Biochemist: The target is a DC-UbP/UBTD2 N-terminal domain-containing protein from green plants: MGCAGSTPAKGDGNVKKIRKPKPWKHPQPITKSQLVQMREEFWDTAPHYGGRKEIWDALRAASEADLTLAQAIVDSAGVIVQNADLTICYDERGAKYELPKYVLSEPTNIIRDS

The starting binder is an antibody Fv: VH: QVQLVQSGAEVKKPGSSVKVSCKASGGFFGVQPASWVRQAPGQGLEWMGWILPVLDKTNYAQKFQGRVIITADESSNTAYMELNSLKSEDTAVYYCAKREPRRRKLKDEPSPKTFTIWGQGTMVTVSS VL: DIVLTQTPLSLPVSLGDQASISCRSSQSLLDSFGDTELHWYLQKPGQSPKLLIYKVSNRYSGVPDRFSGSGSGTDFTLKISRVEAEDLGVYFCSQVLENAPITFGAGTKLELK

A model of the two together, with the target as the first chain:
């Protein structure tokens, strides 16, 4: 009988296969141009606040790839996936990588630029 | 252009608490950290901590650990700094600060933790 | 914590003088991105601090070319080629190295003789 001190995981646990986030709305409607800028701010900022650069680079590449390529990138980089939609991941040293939904998919209430 | 507007001056008694607000007038408040820096009269700058709202992360300088609570409300683009158990040596101007949103290529920009935008400061006076 | 030691703490000058302010770090400020994270701020009397120089030698937008930054390793210098009245105030160096608390030097007060 193992120690049962763990609480249920908030995410999907140690998953093998990733998927896209479910449809979601941003708290405010945003344009595609704003979404691009928000993504650039995130990827510029987050690596300065924890984790390893090579893992952040892999996650960015995965976020920009289709699911098949994203799966390969995540697997080859040794990323440990907590949530199947990639919103929570870890590296082999236990560092946590949280990705907001807006770097992974477009919100349903996006405003198209002309 | 992003501006940081802080709440007004406060006079407090020792042992009480203060909560200073810092409202951003634009930008991507949630994706960029907000830091709090204080300056006692005639003294230098002292970093207190930061919050990165998008990741729900905070980090506090060891000196303030246990007394400071930094929070953010993304819906109002406002960061807050609460300092508890006030002492006379906490008399200072409290600033919020952050880097303005990225506008050009990364190589031509100050680092994300550099302070290019400062609030006007909030004087907190602690006296009996 | 990374200690930044500024010298001098007070620098009396006449207008038109060259001014030089030193900042020494207790360790290398080279980060994992290849940047040296040493920055300079000016706080004029009654004002919030303002960024002057970032990453050792890059002048921030609107900063006159009479300001220059240099240095390597742990030794850094801010120079003002010809001091003007608007340059008076307190100069702070700062580091923002990843995985360390943000710290400032004690400041150098540039004031008239």

Where do they meet?

Structural biologist: Mainly along the target's helical stretch from Q34 to H48 and the loop residues Y49 to G51, with K53 and strand residue E98 nearby. All structures and binding effects here are computed predictions, not measurements. Numbering is sequential along each chain. Binder residues carry VH or VL, and the rest are the target's.

Biochemist: What happens with VH P101N in CDR-H3 and VL E98N in CDR-L3?

Structural biologist: The proline grazes target Q37 and E41, and the glutamate grazes H48. Predicted binding is essentially unchanged, so the starting design remains the current lead. VH N101 keeps the same light contacts, while VL N98 has no lasting partner. Both original residues probably contribute little here.

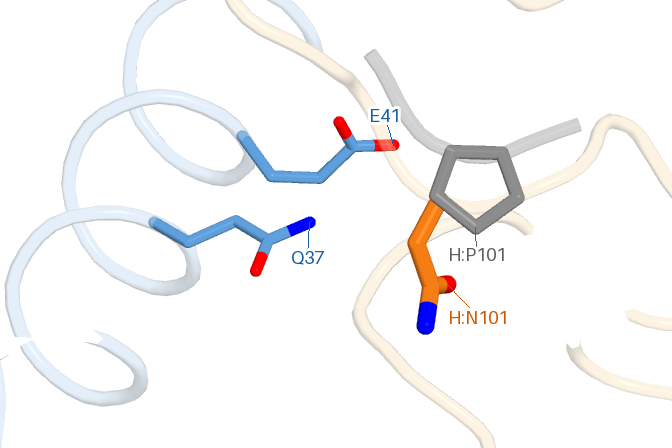
VH P101N near target Q37 and E41, with the old side chain gray, the new one orange and target residues blue. Throughout, dashed lines are the polar contacts of just the one model drawn; the description keeps to bonds found in a majority of the models.

Biochemist: And VH L106N with VH P112R, both in CDR-H3?

Structural biologist: The leucine makes no stable contact, whereas the proline rests against target D44, T45 and H48. This design ranks about level and is not kept. VH N106 stays unengaged. VH R112 forms a salt bridge with D44 and a hydrogen bond to H48, but VL F33 loses P47, so gains and losses may cancel.

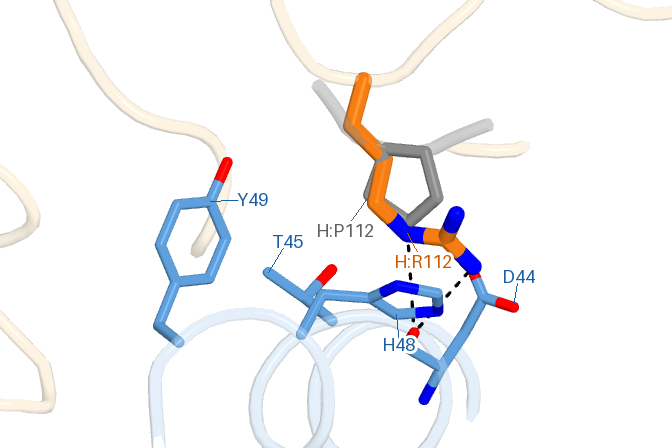
VH P112R beside target D44, T45, H48 and Y49.

Biochemist: What about VH L55I in CDR-H2 with VH P112G?

Structural biologist: The leucine lies against target F42, A46 and E98, the proline against D44, T45 and H48. The pair is favored by the calculation and becomes the current lead. VH I55 only brushes F42, Y49 and E98, and VH G112 has no stable contact, although VH Q32 gains a hydrogen bond to T45. These thinner contacts do not readily explain the gain.

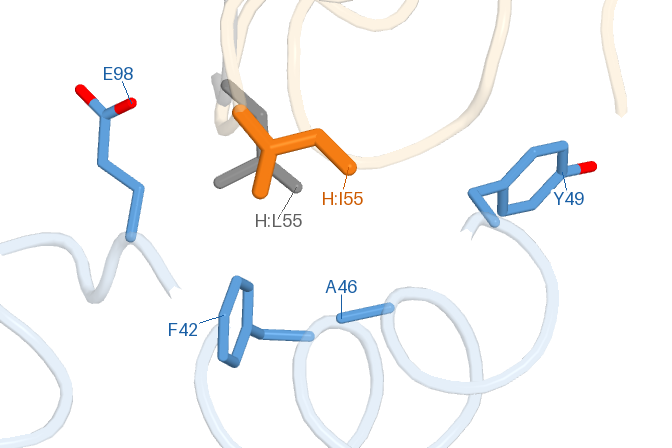
VH L55I among target F42, A46, Y49 and E98.

Biochemist: How do VH V31L and VH P33L fare in CDR-H1?

Structural biologist: The valine touches target E41 and the proline Y49. Predicted binding is greatly reduced, and both substitutions are dropped. No reliable placement of the antibody emerges, so the new contacts are unknown. Larger side chains, or the loss of proline's rigidity, might disturb the loop.

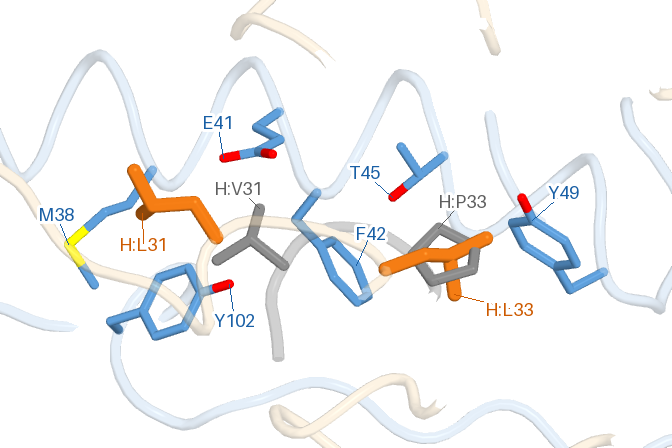
VH V31L and VH P33L with target M38, E41, F42, T45 and Y49.

Biochemist: Suppose VH L52F in CDR-H2 comes with VH G112P?

Structural biologist: The leucine contacts only target Y49, and the glycine has no regular partner. Predicted affinity increases, making this the current lead. The antibody shifts, with VH F52 covering F42, T45, A46 and Y49 and the restored proline meeting D44, T45 and H48. An aromatic ring plausibly fills this largely nonpolar patch better, though the proline may share the credit.

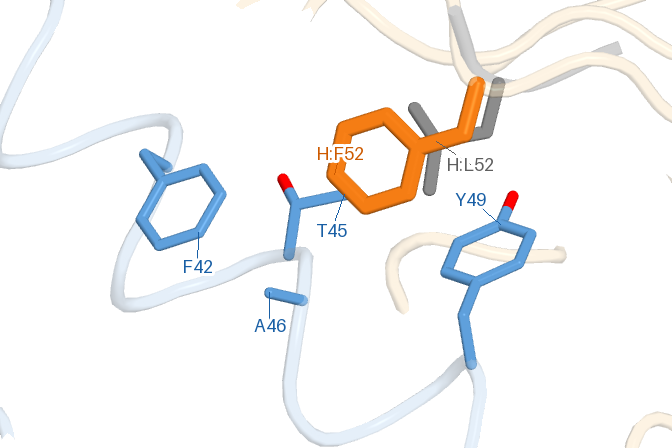
VH L52F beside target F42, T45, A46 and Y49.

Biochemist: What do VH F29L and VH P33Q do in CDR-H1?

Structural biologist: The phenylalanine sits against target Q34, the proline against T45 and Y49. The design ranks far lower and is set aside. VH L29 loses contact, while VH Q33 hydrogen-bonds to Y49 but gives up T45. VH F52 also loses F42, suggesting that the new polar bond cannot replace close packing.

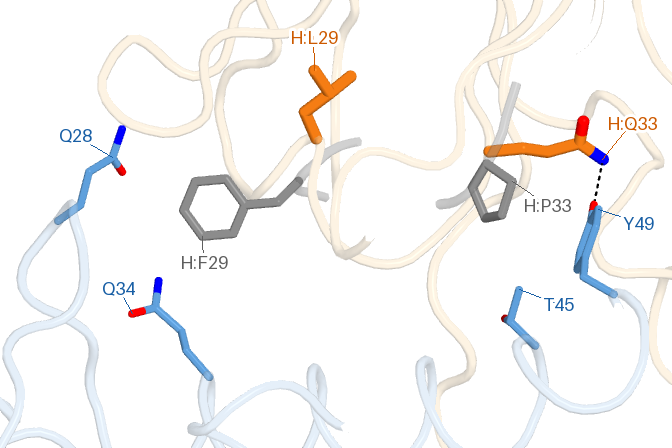
VH P33Q and VH F29L with target Q28, Q34, T45 and Y49.

Biochemist: And in CDR-H3, VH R102E with VH P112I?

Structural biologist: The arginine makes a salt bridge with target D44, and its backbone hydrogen-bonds to E41. The proline covers D44, T45 and H48. This pair is strongly disfavored by the calculation, so the current lead stands. VH E102 keeps the backbone bond, but VH I112 disengages and the antibody shifts. Acidic E41 and D44 may repel the glutamate, though its effect cannot be separated from the isoleucine's.

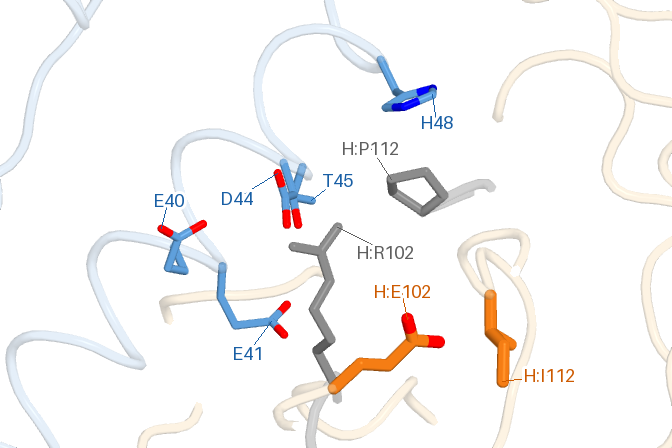
VH R102E and VH P112I near target E40, E41, D44, T45 and H48.

Biochemist: What about VL S32Q in CDR-L1 with VL E98Y?

Structural biologist: The serine skims target K53. The glutamate leans on H48 and shares a backbone hydrogen bond with G50. Predicted affinity decreases, and neither substitution is kept. VL Q32 bonds to the backbone of K53, but VL Y98 holds neither old contact, which may be the greater cost.

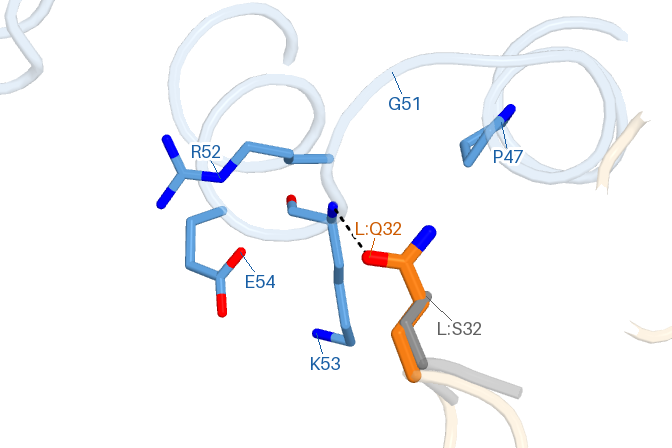
VL S32Q near target P47, G51, R52, K53 and E54.

Biochemist: How does VH F29Y with VH F52L compare?

Structural biologist: VH F29 touches target Q34, and VH F52 spans F42, T45, A46 and Y49. The combination is predicted to impair binding severely and is discarded. VH Y29 has no stable contact, and VH L52 retains only Y49. VH R99 also loses its salt bridge with E41. This supports a role for the VH F52 ring without isolating it.

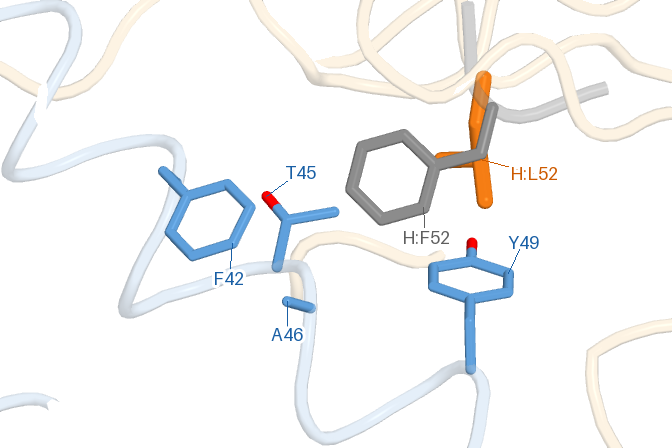
VH F52L beside target F42, T45, A46 and Y49.

Biochemist: And VL I102T alone, in CDR-L3?

Structural biologist: That isoleucine has no lasting contact with the target. The design ranks higher and becomes the current lead. The threonine has none either, but VH V31 now meets E41, and the backbone of VH P112 hydrogen-bonds to Y49. The effect is presumably indirect, perhaps through how neighboring loops settle.

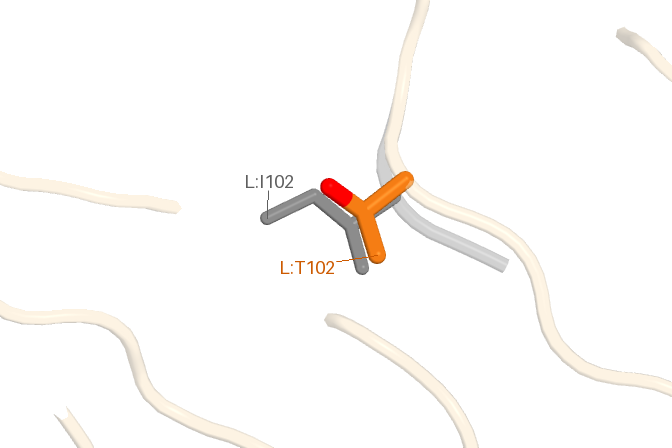
VL I102T, with no target residue close enough to be drawn.

Biochemist: What does VH R102L do by itself?

Structural biologist: The arginine lies against target D44, forms a salt bridge with it, and bonds through its backbone to E41. Predicted binding is about unchanged, so arginine stays. Leucine keeps the backbone bond and rests on E41 and D44. The positive charge therefore seems dispensable when packing takes its place.

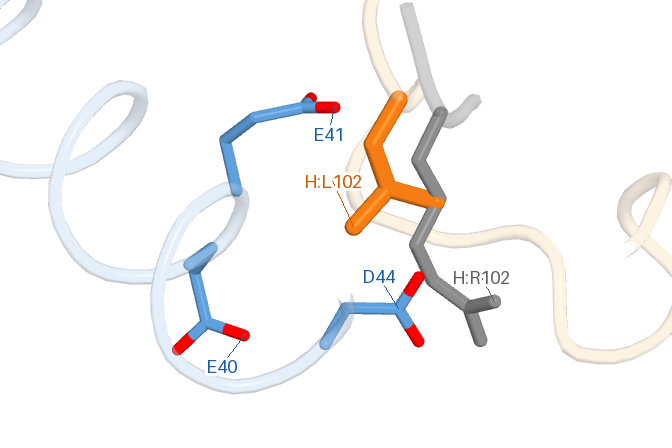
VH R102L beside target E40, E41 and D44.

Biochemist: What follows from VH P112Y with VL N99S in CDR-L3?

Structural biologist: The proline contacts target D44, T45 and H48 and has its backbone bond to Y49. The asparagine brushes G50 and G51. Predicted affinity decreases sharply, and the pair is dropped. VH Y112 keeps the packing but bonds to the backbone of D44 instead of Y49, while VL S99 disengages. VH R99 loses its D44 salt bridge, and VH K113 and VL E98 lose H48, so the rigid ring may displace its neighbors.

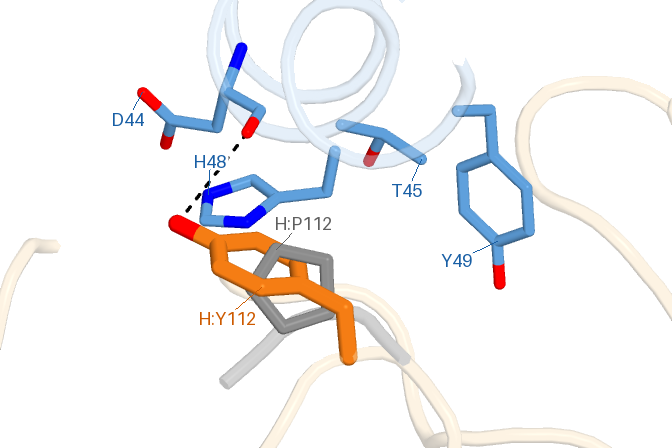
VH P112Y beside target D44, T45, H48 and Y49.

Biochemist: And VH V31Q with VL E37Y in CDR-L1?

Structural biologist: The valine nestles against target M38 and E41, while the glutamate only just reaches H48. The design is disfavored by the calculation and is not kept. VH Q31 retains only M38. VL Y37 settles on H48 as VH K113 and VL E98 lose their packing there, so tyrosine may be competing for an occupied surface.

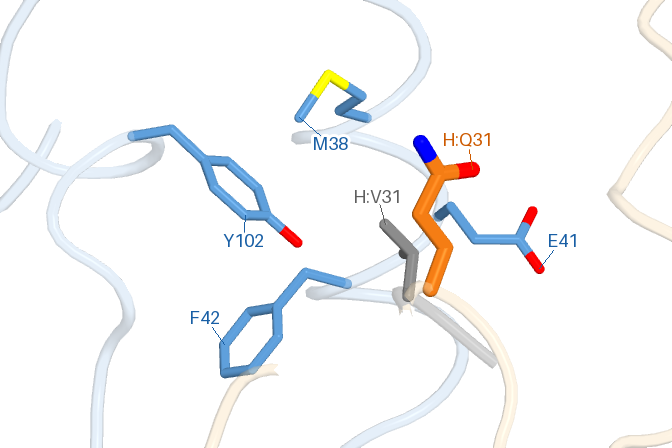
VH V31Q among target M38, E41, F42 and Y102.

Biochemist: What about VH F52S with VL E98Q?

Structural biologist: The phenylalanine covers target F42, T45, A46 and Y49, and the glutamate touches H48. Predicted binding is reduced, leaving the current lead in place. VL Q98 keeps H48, but VH S52 makes no stable contact, and VH V54 loses F42. The likelier cause is that serine is too small and polar for this patch.

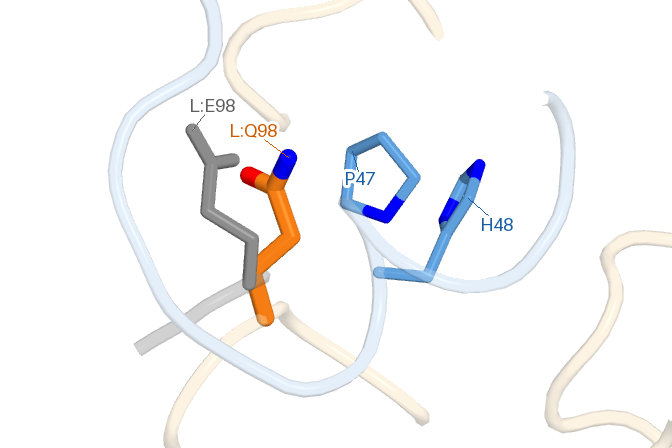
VL E98Q near target P47 and H48.

Biochemist: How do VH I55L and, in CDR-H3, VH K113I fare?

Structural biologist: The isoleucine meets target F42 and E98, and the lysine lies along H48 and Y49. This design ranks much lower and is set aside. VH L55 keeps both partners, but VH I113 holds only H48. VH P112 loses D44 and T45, and VH F52 loses F42. A branched residue replacing the long, flexible lysine may distort CDR-H3, although either substitution could contribute.

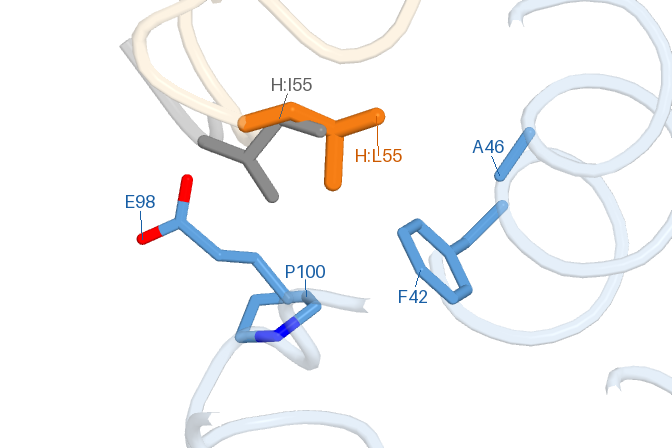
VH I55L among target F42, A46, E98 and P100.

Biochemist: And VL N99Q?

Structural biologist: The asparagine lightly touches target G50 and G51. Predicted affinity stays about the same, so the substitution is not carried forward. Glutamine hydrogen-bonds to the backbone of G51 while VH P112 loses its bond to Y49, possibly an even trade.

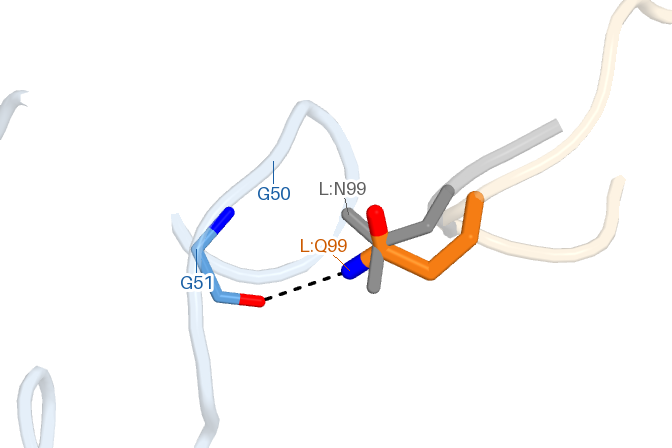
VL N99Q beside target G50 and G51.

Biochemist: Which design ranks highest overall?

Structural biologist: The one carrying VH L52F, VH L55I and VL I102T. Its predicted binding is greatly improved over the start, and its interface is modelled with confidence. Its sequence is: VH: QVQLVQSGAEVKKPGSSVKVSCKASGGFFGVQPASWVRQAPGQGLEWMGWIFPVIDKTNYAQKFQGRVIITADESSNTAYMELNSLKSEDTAVYYCAKREPRRRKLKDEPSPKTFTIWGQGTMVTVSS VL: DIVLTQTPLSLPVSLGDQASISCRSSQSLLDSFGDTELHWYLQKPGQSPKLLIYKVSNRYSGVPDRFSGSGSGTDFTLKISRVEAEDLGVYFCSQVLENAPTTFGAGTKLELK

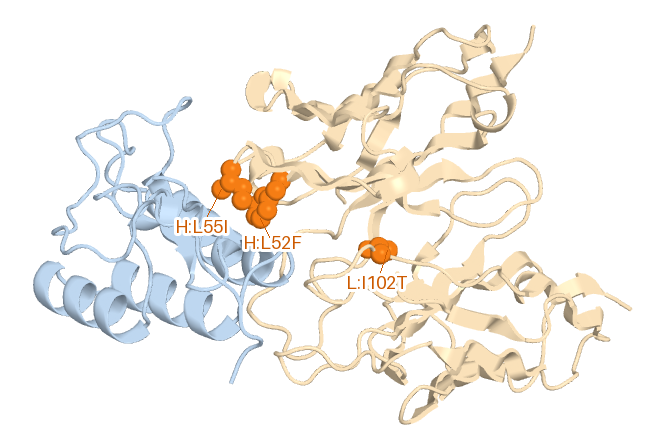
The final complex, with the target pale blue, the binder pale orange and side chains that differ from the start as orange spheres.

Biochemist: So what does this target want from a binder?

Structural biologist: The predictions favor an aromatic ring, VH F52, over target F42, T45, A46 and Y49. Nonpolar residues surround it: VH P33 and VH W50 on Y49, and VH V54 and VH I55 on F42. VH F28 and VH V31 cover M38.

At acidic E41 and D44, they favor the salt bridges of VH R99, with hydrogen bonds to E41 from VH Q32 and the backbone of VH R102, where leucine serves about as well. Around H48, they favor keeping VH P112, VH K113, VL F33 and VL E98. Away from the contacts, VL T102 is preferred to isoleucine.

They argue against shrinking VH F52, replacing VH P33, enlarging VH V31, or putting glutamate at VH 102, isoleucine or tyrosine at VH 112, or isoleucine at VH 113. All those warnings come from paired substitutions, so individual blame is uncertain. An added hydrogen bond seems to offer little when existing contacts are lost in exchange.